Designing a Minibinder for an EthD Domain-Containing Protein

The surface this binder covers is a largely hydrophobic patch, built from helices, strands and a loop, on an EthD domain-containing protein from Asterophora parasitica. The binder is a 72-residue helical minibinder that lays its first helix across the patch. All structures and binding effects here are computed predictions, and none was measured in a laboratory.

Target sequence: MSTEGRTDRVRLLYFLKRNPKISKEEFAHHWINIATPIYTSLDIVKRNNITAQLTVSNDNVVGAHASGFPSSDWDGVATIEGPSFEKIFESLLSDEYKSLVGIEMPKFLDPSKSQILPLNVIAVAE

Starting binder sequence: MRTMREVIDEVYFQLFRLHMGMFPDLSEEERRELIRELQEALEELREEERNGEDDDSESIQRAERILERVEQ

Predicted structure:
């Protein structure tokens, strides 16, 4: 058991860039209070044991001076966790997602500048 | 060497990226090449399935259906 420091769950990171037509406040509102609650309420998300954790950019740490230095400046990062990548992507490619969440995504997201990254989890014993 | 499951997962990963338009630097030619690569991967998985006792056929068939919708 101790040699299995990895969990039975995988993670998909979703690096979000906001729709350039809206403010950072509008982005956070739509993402956190509209799109994500719809996603986590989907039957397929519940059946597939998928969870999500959201983080938003801390503008105070990034600051205006960082803008003159090459760096990645995501507006938010979601961690989507589930038992397998197939189960996670099944939810994201489902008709439920397309009709209920997909219609909300372009209101706050710029998909062409956003990215996803599939990750395995390596648990390091403390 | 990649497992059949890892290949299936990559196919789903790329299908979602295609669906969302997460390819700001891809030309139409590059997009078609990606689709072709995914088709080849699924065909190889079908051959491996026929030679084994794996029951991943539903996952492969679903991916094929989604890919057909993206193919143009």
């Amino acid at each position: 058991m101790s040699t299995e420091g990895r969990t039975d769950r995988v993670r998909l990171l979703y690096f979000l860039k906001r729709n350039p037509k809206i403010s950072k406040e509008e982005f956070a509102h739509h993402w956190i209070n509209i799109a994500t609650p719809i996603y986590t309420s989907l039957d397929i998300v519940k059946r597939n044991n998928i969870t999500a954790q959201l983080t938003v950019s801390n503008d105070n740490v990034v600051g205006a001076h960082a803008s003159g230095f090459p760096s990645s400046d995501w507006d938010g990062v979601a961690t989507i966790e589930g038992p397998s990548f197939e189960k996670i992507f099944e939810s994201l490619l489902s008709d439920e997602y397309k009709s209920l969440v997909g219609i909300e995504m372009p209101k706050f997201l710029d998909p062409s500048k956003s990215q996803i990254l599939p990750l395995n989890v390596i648990a390091v014993a403390e | 060497m990649r497992t059949m499951r890892e290949v299936i997962d990559e196919v789903y990963f790329q299908l979602f990226r295609l669906h969302m338009g997460m390819f700001p630097d891809l030309s139409e030619e590059e997009r078609r090449e990606l689709i072709r690569e995914l088709q080849e991967a699924l065909e190889e998985l079908r051959e491996e399935e026929r030679n084994g006792e794996d029951d991943d056929s539903e996952s492969i068939q679903r991916a094929e259906r989604i890919l057909e919708r993206v193919e143009q």

Each trial makes one or more replacements in the working design, the best binder so far. Target residues are marked as such, and all others belong to the binder.

Q: L15→I, in helix 1: good idea or bad idea for binding?

A: Good idea; predicted affinity rises. Leucine only grazes target L93, while isoleucine settles against it. Branching closer to the backbone probably puts hydrophobic bulk where that leucine can reach it. I15 joins the working design.

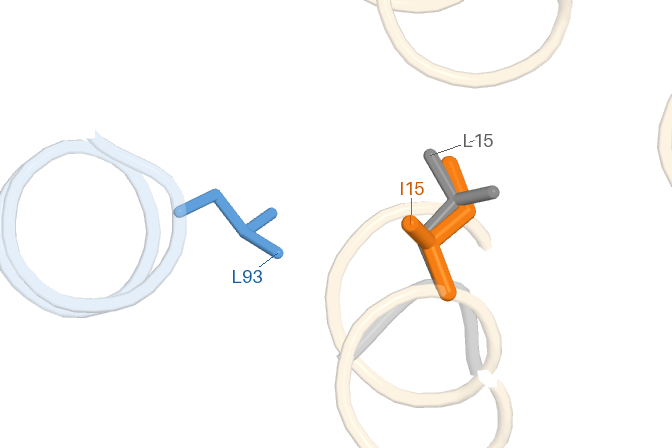
L15→I beside target L93, with the old side chain gray, the new one orange and target residues blue. In every panel, a dashed line is a polar contact in that particular model; some don't hold up in repeat predictions, and the text doesn't count them.

Q: Might D9→S, in helix 1, make this a weaker binder?

A: Yes, weaker in the prediction. Aspartate rests against target F85, whereas the smaller, neutral serine only brushes target F85, E86 and F89. The salt bridge from R62 to target E86 also goes. D9 stays.

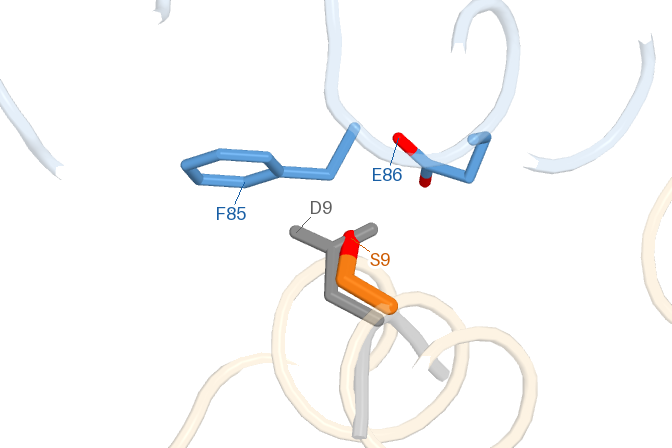
D9→S with target F85 and E86.

Q: Does D9→Q, at the same position, damage binding?

A: It does; predicted binding suffers badly. Glutamine is longer than aspartate and uncharged, and either difference could upset the fit against target F85. The complex cannot be modelled reliably, so the cause remains uncertain. D9 stays.

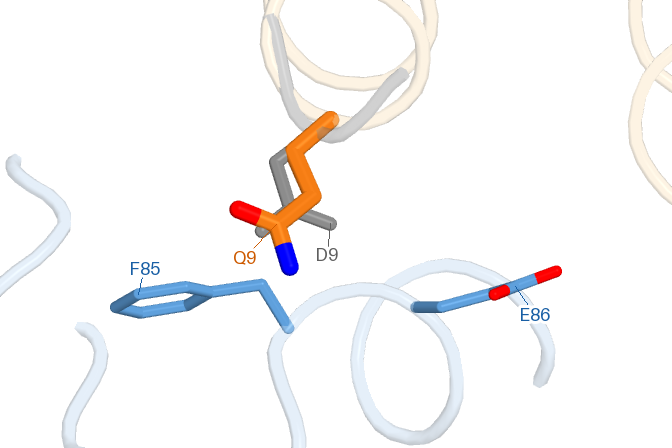
D9→Q with target F85 and E86.

Q: Does P24→S, in the loop after helix 1, leave binding better or worse?

A: Worse, as modelled. Proline leans on target S112, but serine hardly reaches it, and a contact gained between H19 and target L93 does not compensate. Proline's rigid ring may help hold the loop in shape, so P24 is kept.

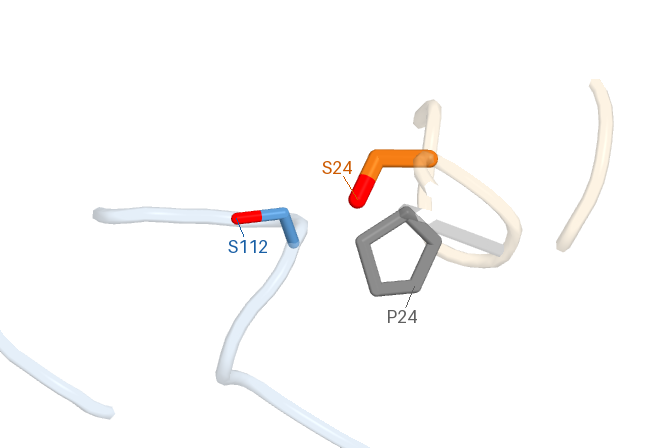
P24→S with target S112.

Q: Is F16→I, in helix 1, worth making?

A: Probably not; binding is predicted to fall steeply. The phenylalanine sits at the center of the patch, among target Y14, F89, L92, L93 and I116. With isoleucine, no dependable bound structure emerges. It is hydrophobic too, but probably too short to fill the space. F16 stays.

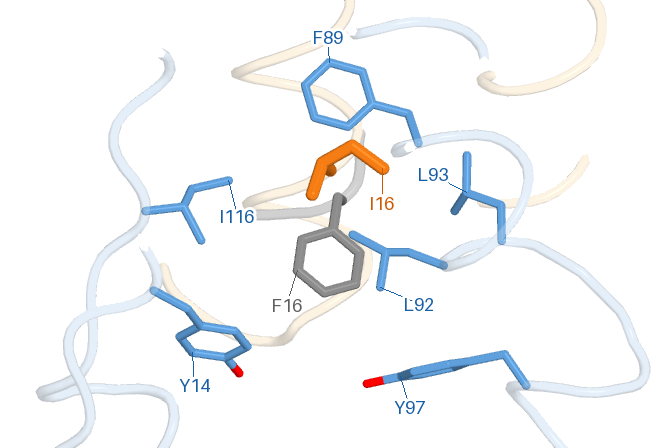
F16→I among target Y14, F89, L92, L93, Y97 and I116.

Q: D9→E, in helix 1: good idea or bad idea?

A: Bad idea; predicted binding drops. Glutamate keeps the charge and the contact with target F85, and adds a hydrogen bond to that residue's backbone, so the contacts do not explain the loss. Together with serine and glutamine, it suggests that both length and charge matter here. D9 stays.

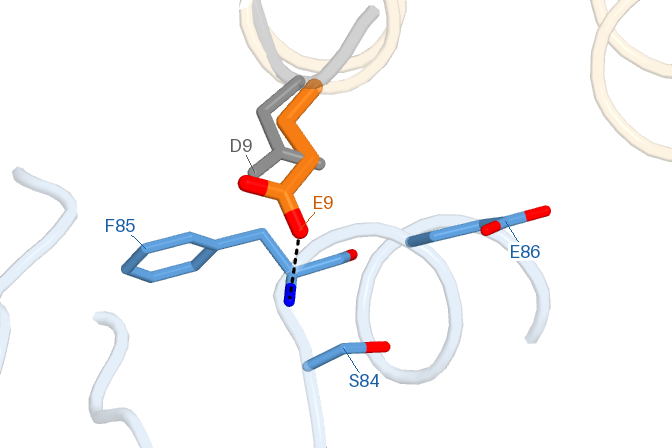
D9→E with target S84, F85 and E86.

Q: Would Y12→F, F16→I and H19→Y together, all in helix 1, weaken the binder?

A: Yes, the model expects a weaker binder. Without the hydroxyl, F12 keeps target F89 but loses its hydrogen bond and packing with target E86. I16 reaches target F89, L92 and L93 but no longer Y14 or I116. Y19 touches target K98 as histidine did.

Elsewhere, M20 gains target L92 and Y97 and R5 packs against target E86, while I15 loses target L93 and R62 loses its salt bridge. The set does less harm than F16→I alone, for unclear reasons, but is not kept.

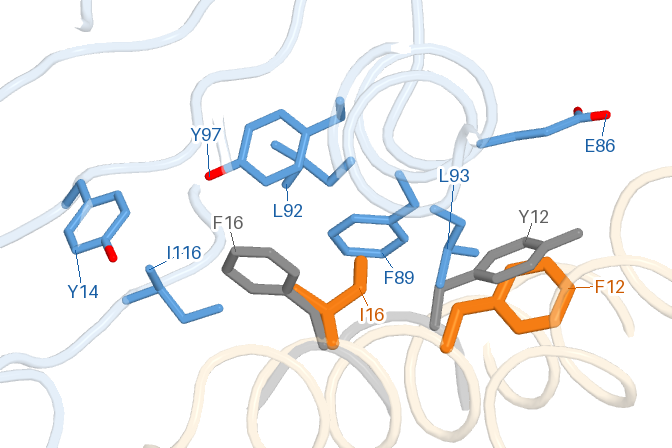
F16→I and Y12→F with target Y14, E86, F89, L92, L93, Y97 and I116.

Q: Do R5→Y and M20→N in helix 1, plus M22→E in the loop, damage binding?

A: They do, severely in the prediction. The set removes the charge that pairs R5 with target E86. It also puts polar groups where M22 meets target Y14 and I116 and where M20 skims target Y14, M105, L109 and P111. No trustworthy pose results, and the blame cannot be divided. None is kept.

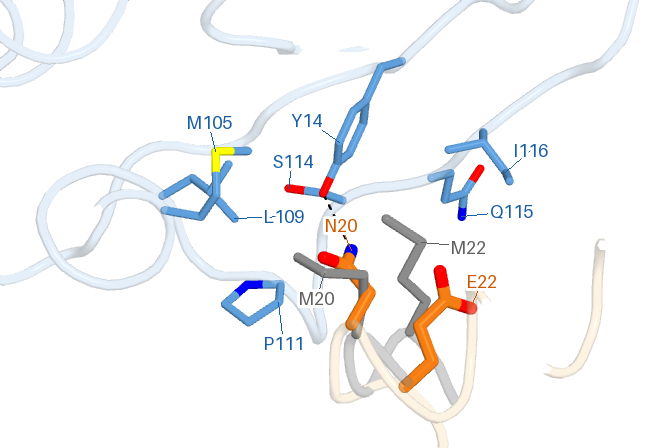
M22→E and M20→N with target Y14, M105, L109, P111 and I116.

Q: Does F13→A, in helix 1, leave binding better or worse than in the working design?

A: Much better, by prediction. Phenylalanine touches target F89, I116 and P118, and alanine keeps only F89. However, R17 now hydrogen-bonds to target Q115 and the backbone of target I116, and Y12 reaches target L93. M22 loses target I116, and R62 loses its salt bridge.

The ring may have been propping the helix away from the target, so that trimming it lets its neighbors fit more closely. A13 is carried forward.

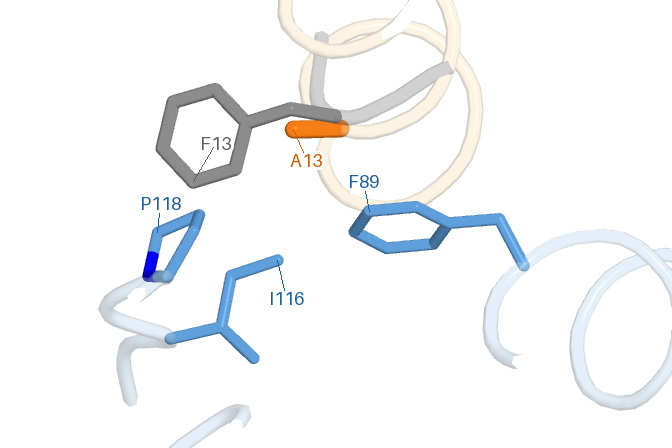
F13→A with target F89, I116 and P118.

Q: Are D9→T and A13→G in helix 1, with P24→E in the loop, worth making?

A: Probably not; a large fall in binding is predicted. The original residues touch target F85, F89 and S112 respectively, and the variant cannot be placed with confidence. Glycine tends to loosen a helix, and positions 9 and 24 have already proved sensitive, so any of them could contribute. The set is dropped.

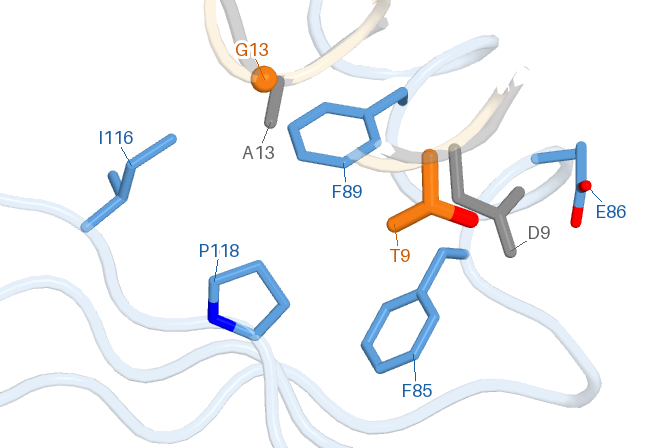
D9→T and A13→G with target F85, E86, F89, I116 and P118.

Q: E40→A, in helix 2: good idea or bad idea?

A: Neither, really; predicted binding holds steady. Neither residue makes lasting contact with the target. M20 slips off target M105 at no evident cost, and E40 stays.

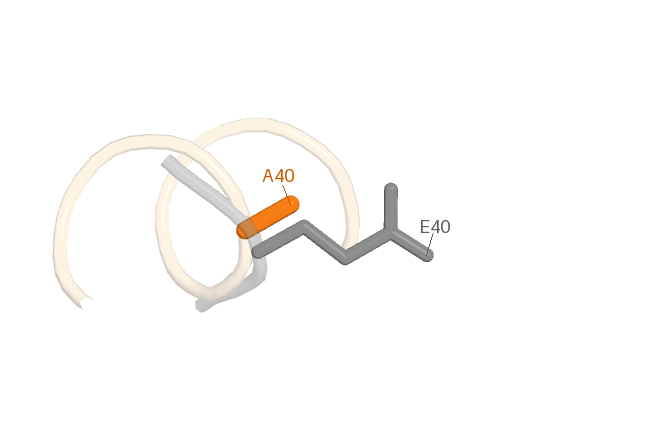
E40→A, with no target residue close enough to draw.

Q: Might R5→Q and A13→P in helix 1, with M22→E in the loop, weaken binding?

A: Yes, greatly, as computed. Glutamine cannot form the salt bridge R5 makes with target E86. Proline is likely to distort the helix where A13 meets target F89, and glutamate brings charge to where M22 lies on target Y14, S114 and Q115. With no reliable pose, these remain possibilities. None is kept.

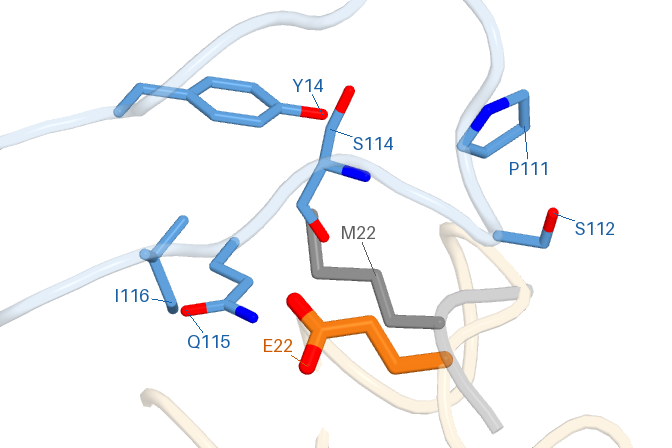
M22→E with target Y14, S114, Q115 and I116.

Q: Do D9→I, Y12→M and R17→N, all in helix 1, damage binding?

A: They do; modelled binding suffers heavily. Besides changing the residue against target F85, the set removes the ring and hydroxyl with which Y12 engages target E86, F89 and L93. Asparagine is also probably too short to copy R17's bonds to target Q115 and I116. The pose is too uncertain to single out a cause, and the set is discarded.

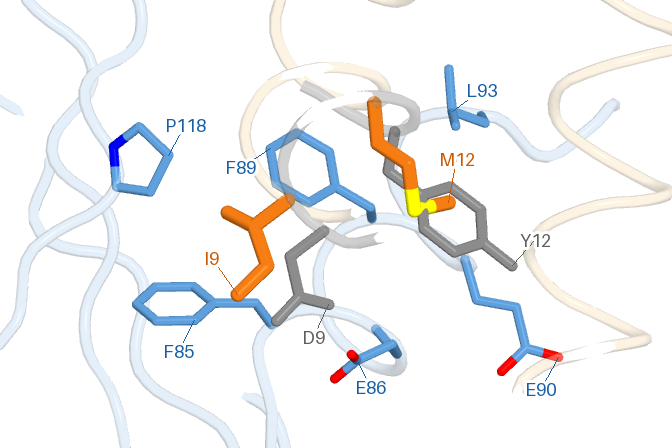
Y12→M and D9→I with target F85, E86, F89 and L93.

Q: Does G21→S, in the loop after helix 1, leave binding better or worse?

A: Worse, in the model. Both residues just skim target P111 and S112, but R17 loses its hydrogen bond to the backbone of target I116. Glycine allows backbone angles that serine disfavors, which may matter as the helix ends. G21 stays.

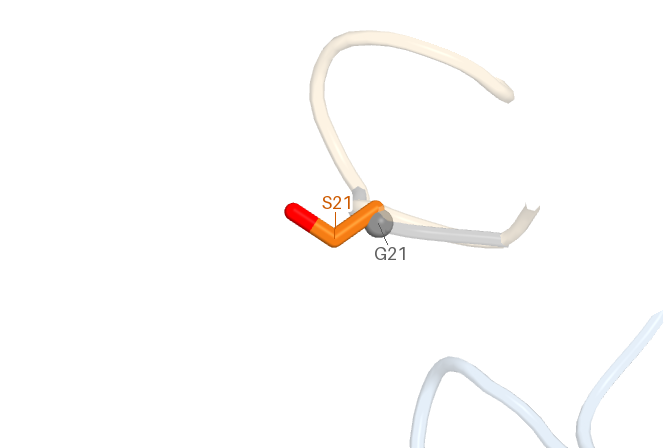
G21→S, with no target residue near enough to be shown.

Q: Are R5→V, A13→Y and H19→N, all in helix 1, worth making?

A: Probably not; binding is predicted to fall sharply. Valine gives up the salt bridge to target E86, and N19 keeps a faint touch on target L93 but loses K98. Y13 goes beyond target F89 to reach I116 and P118, and hydrogen-bonds to the I116 backbone. M22 also regains that residue.

Meanwhile, Y12 and R17 lose their hydrogen bonds to the target. This fits the idea that bulk at 13 displaces its neighbors, though the other replacements may share the blame. None is kept.

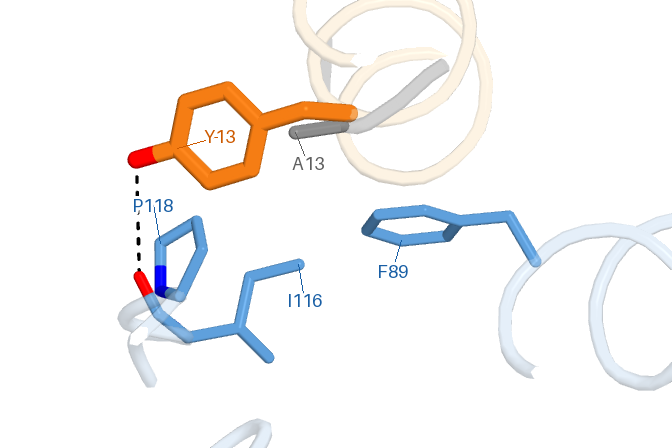
A13→Y with target F89, I116 and P118.

Q: M22→R, in the loop: good idea or bad idea?

A: Bad idea; predicted binding drops steeply. Methionine lies against target Y14, S114 and Q115, and arginine yields no convincing pose. The site probably wants a neutral, hydrophobic side chain, which also fits both sets containing M22→E. M22 stays.

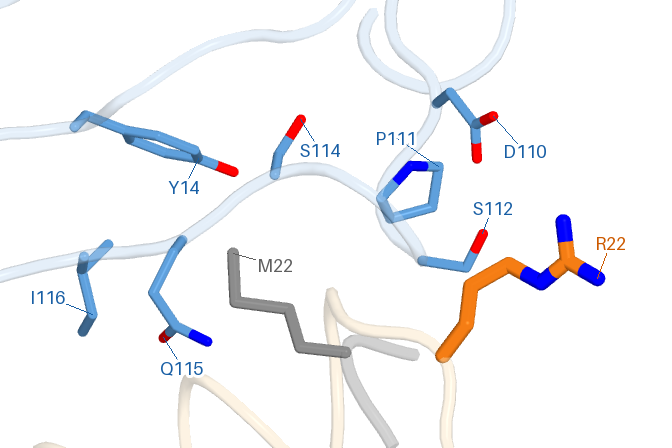
M22→R, laid onto the earlier design's pose, with target Y14, S114, Q115 and I116.

Q: Would R2→Q, in the loop before helix 1, make a weaker binder?

A: Not weaker, just about equivalent in the prediction. Neither side chain holds on to the target, so this charge seems dispensable. The working design keeps R2.

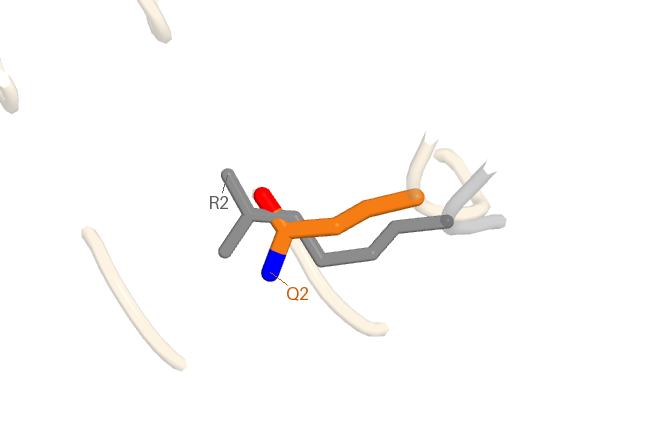
R2→Q, with no target residue within drawing range.

Q: Do F16→Y in helix 1, plus E33→Q and R46→K in helix 2, damage binding?

A: They don't; predicted binding improves. Tyrosine keeps the ring's packing against target Y14, F89, L92, L93, Y97 and I116, and adds hydrogen bonds to target Y14 and Y97. Position 33 remains without steady contact, and K46 preserves the salt bridge that R46 had with target E86.

A hydroxyl finding polar partners in a hydrophobic pocket is the likeliest explanation, but F16→Y is not tested alone. All three replacements are carried forward.

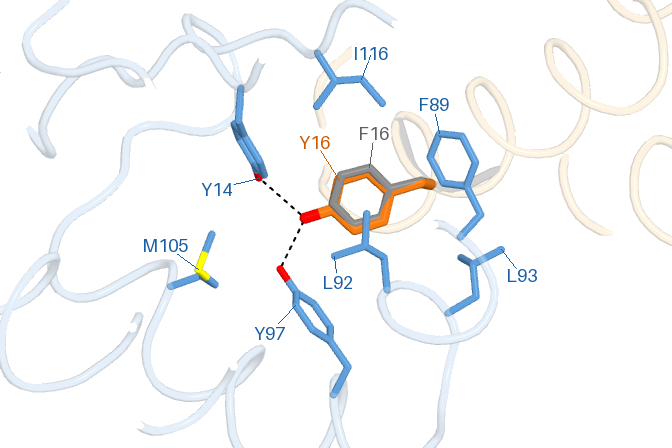
F16→Y among target Y14, F89, L92, L93, Y97, M105 and I116.

Q: Do Q39→E and N51→R in helix 2, with S57→V in helix 3, leave binding better or worse?

A: Neither; predicted binding looks about equal. None of these positions steadily engages the target, before or after. M22 trades target Q115 for P111, and R17 loses its packing on target Q115 and its bond to the target I116 backbone, with no clear net effect. The working design stands.

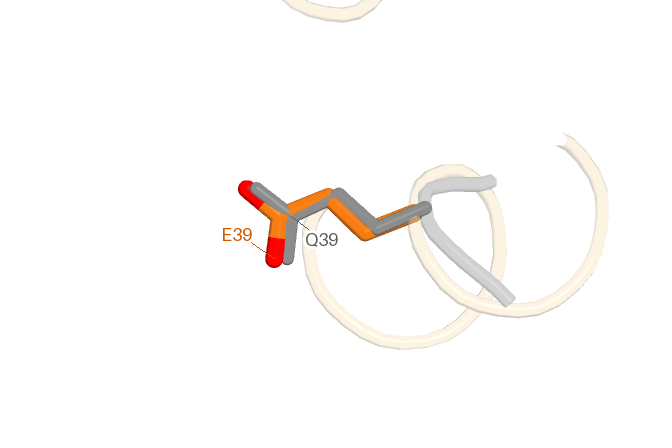
Q39→E, with no target residue close enough to appear.

The best design overall carries F13→A, L15→I, F16→Y, E33→Q and R46→K. It is predicted to bind far better than the start, with a confidently modelled interface.

Final binder sequence: MRTMREVIDEVYAQIYRLHMGMFPDLSEEERRQLIRELQEALEELKEEERNGEDDDSESIQRAERILERVEQ

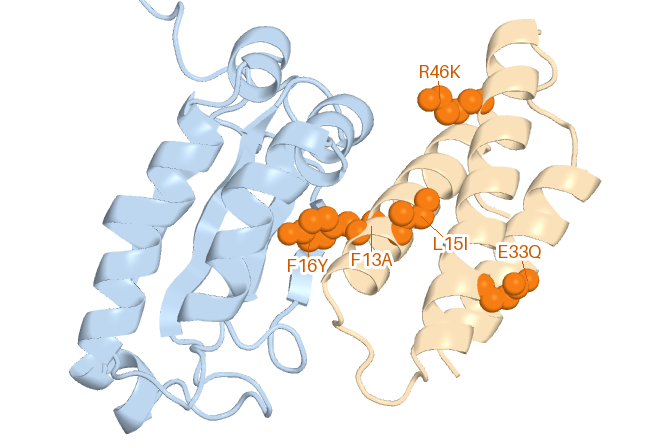
The whole final complex, with the target pale blue, the binder pale orange and side chains that differ from the start as orange spheres.

For this target, the predictions favor a binder whose first helix carries most of the interface. Position 16 needs an aromatic ring, apparently best a tyrosine that can bond to target Y14 and Y97. Position 13 does best with a small alanine against target F89, position 15 with isoleucine against target L93, and position 9 with aspartate beside target F85.

Around this core, the best model uses Y12 and the positive R5 and K46 to engage target E86, R17 to bond with target Q115 and I116, and M20 to touch target M105, although none of these is tested alone. In the loop, the predictions favor flexible G21, hydrophobic M22 and rigid P24.

They argue against a large ring at 13, a shorter aliphatic residue at 16, charge at 22, and even conservative replacements of D9. The replacements tried on their own away from the interface make little predicted difference.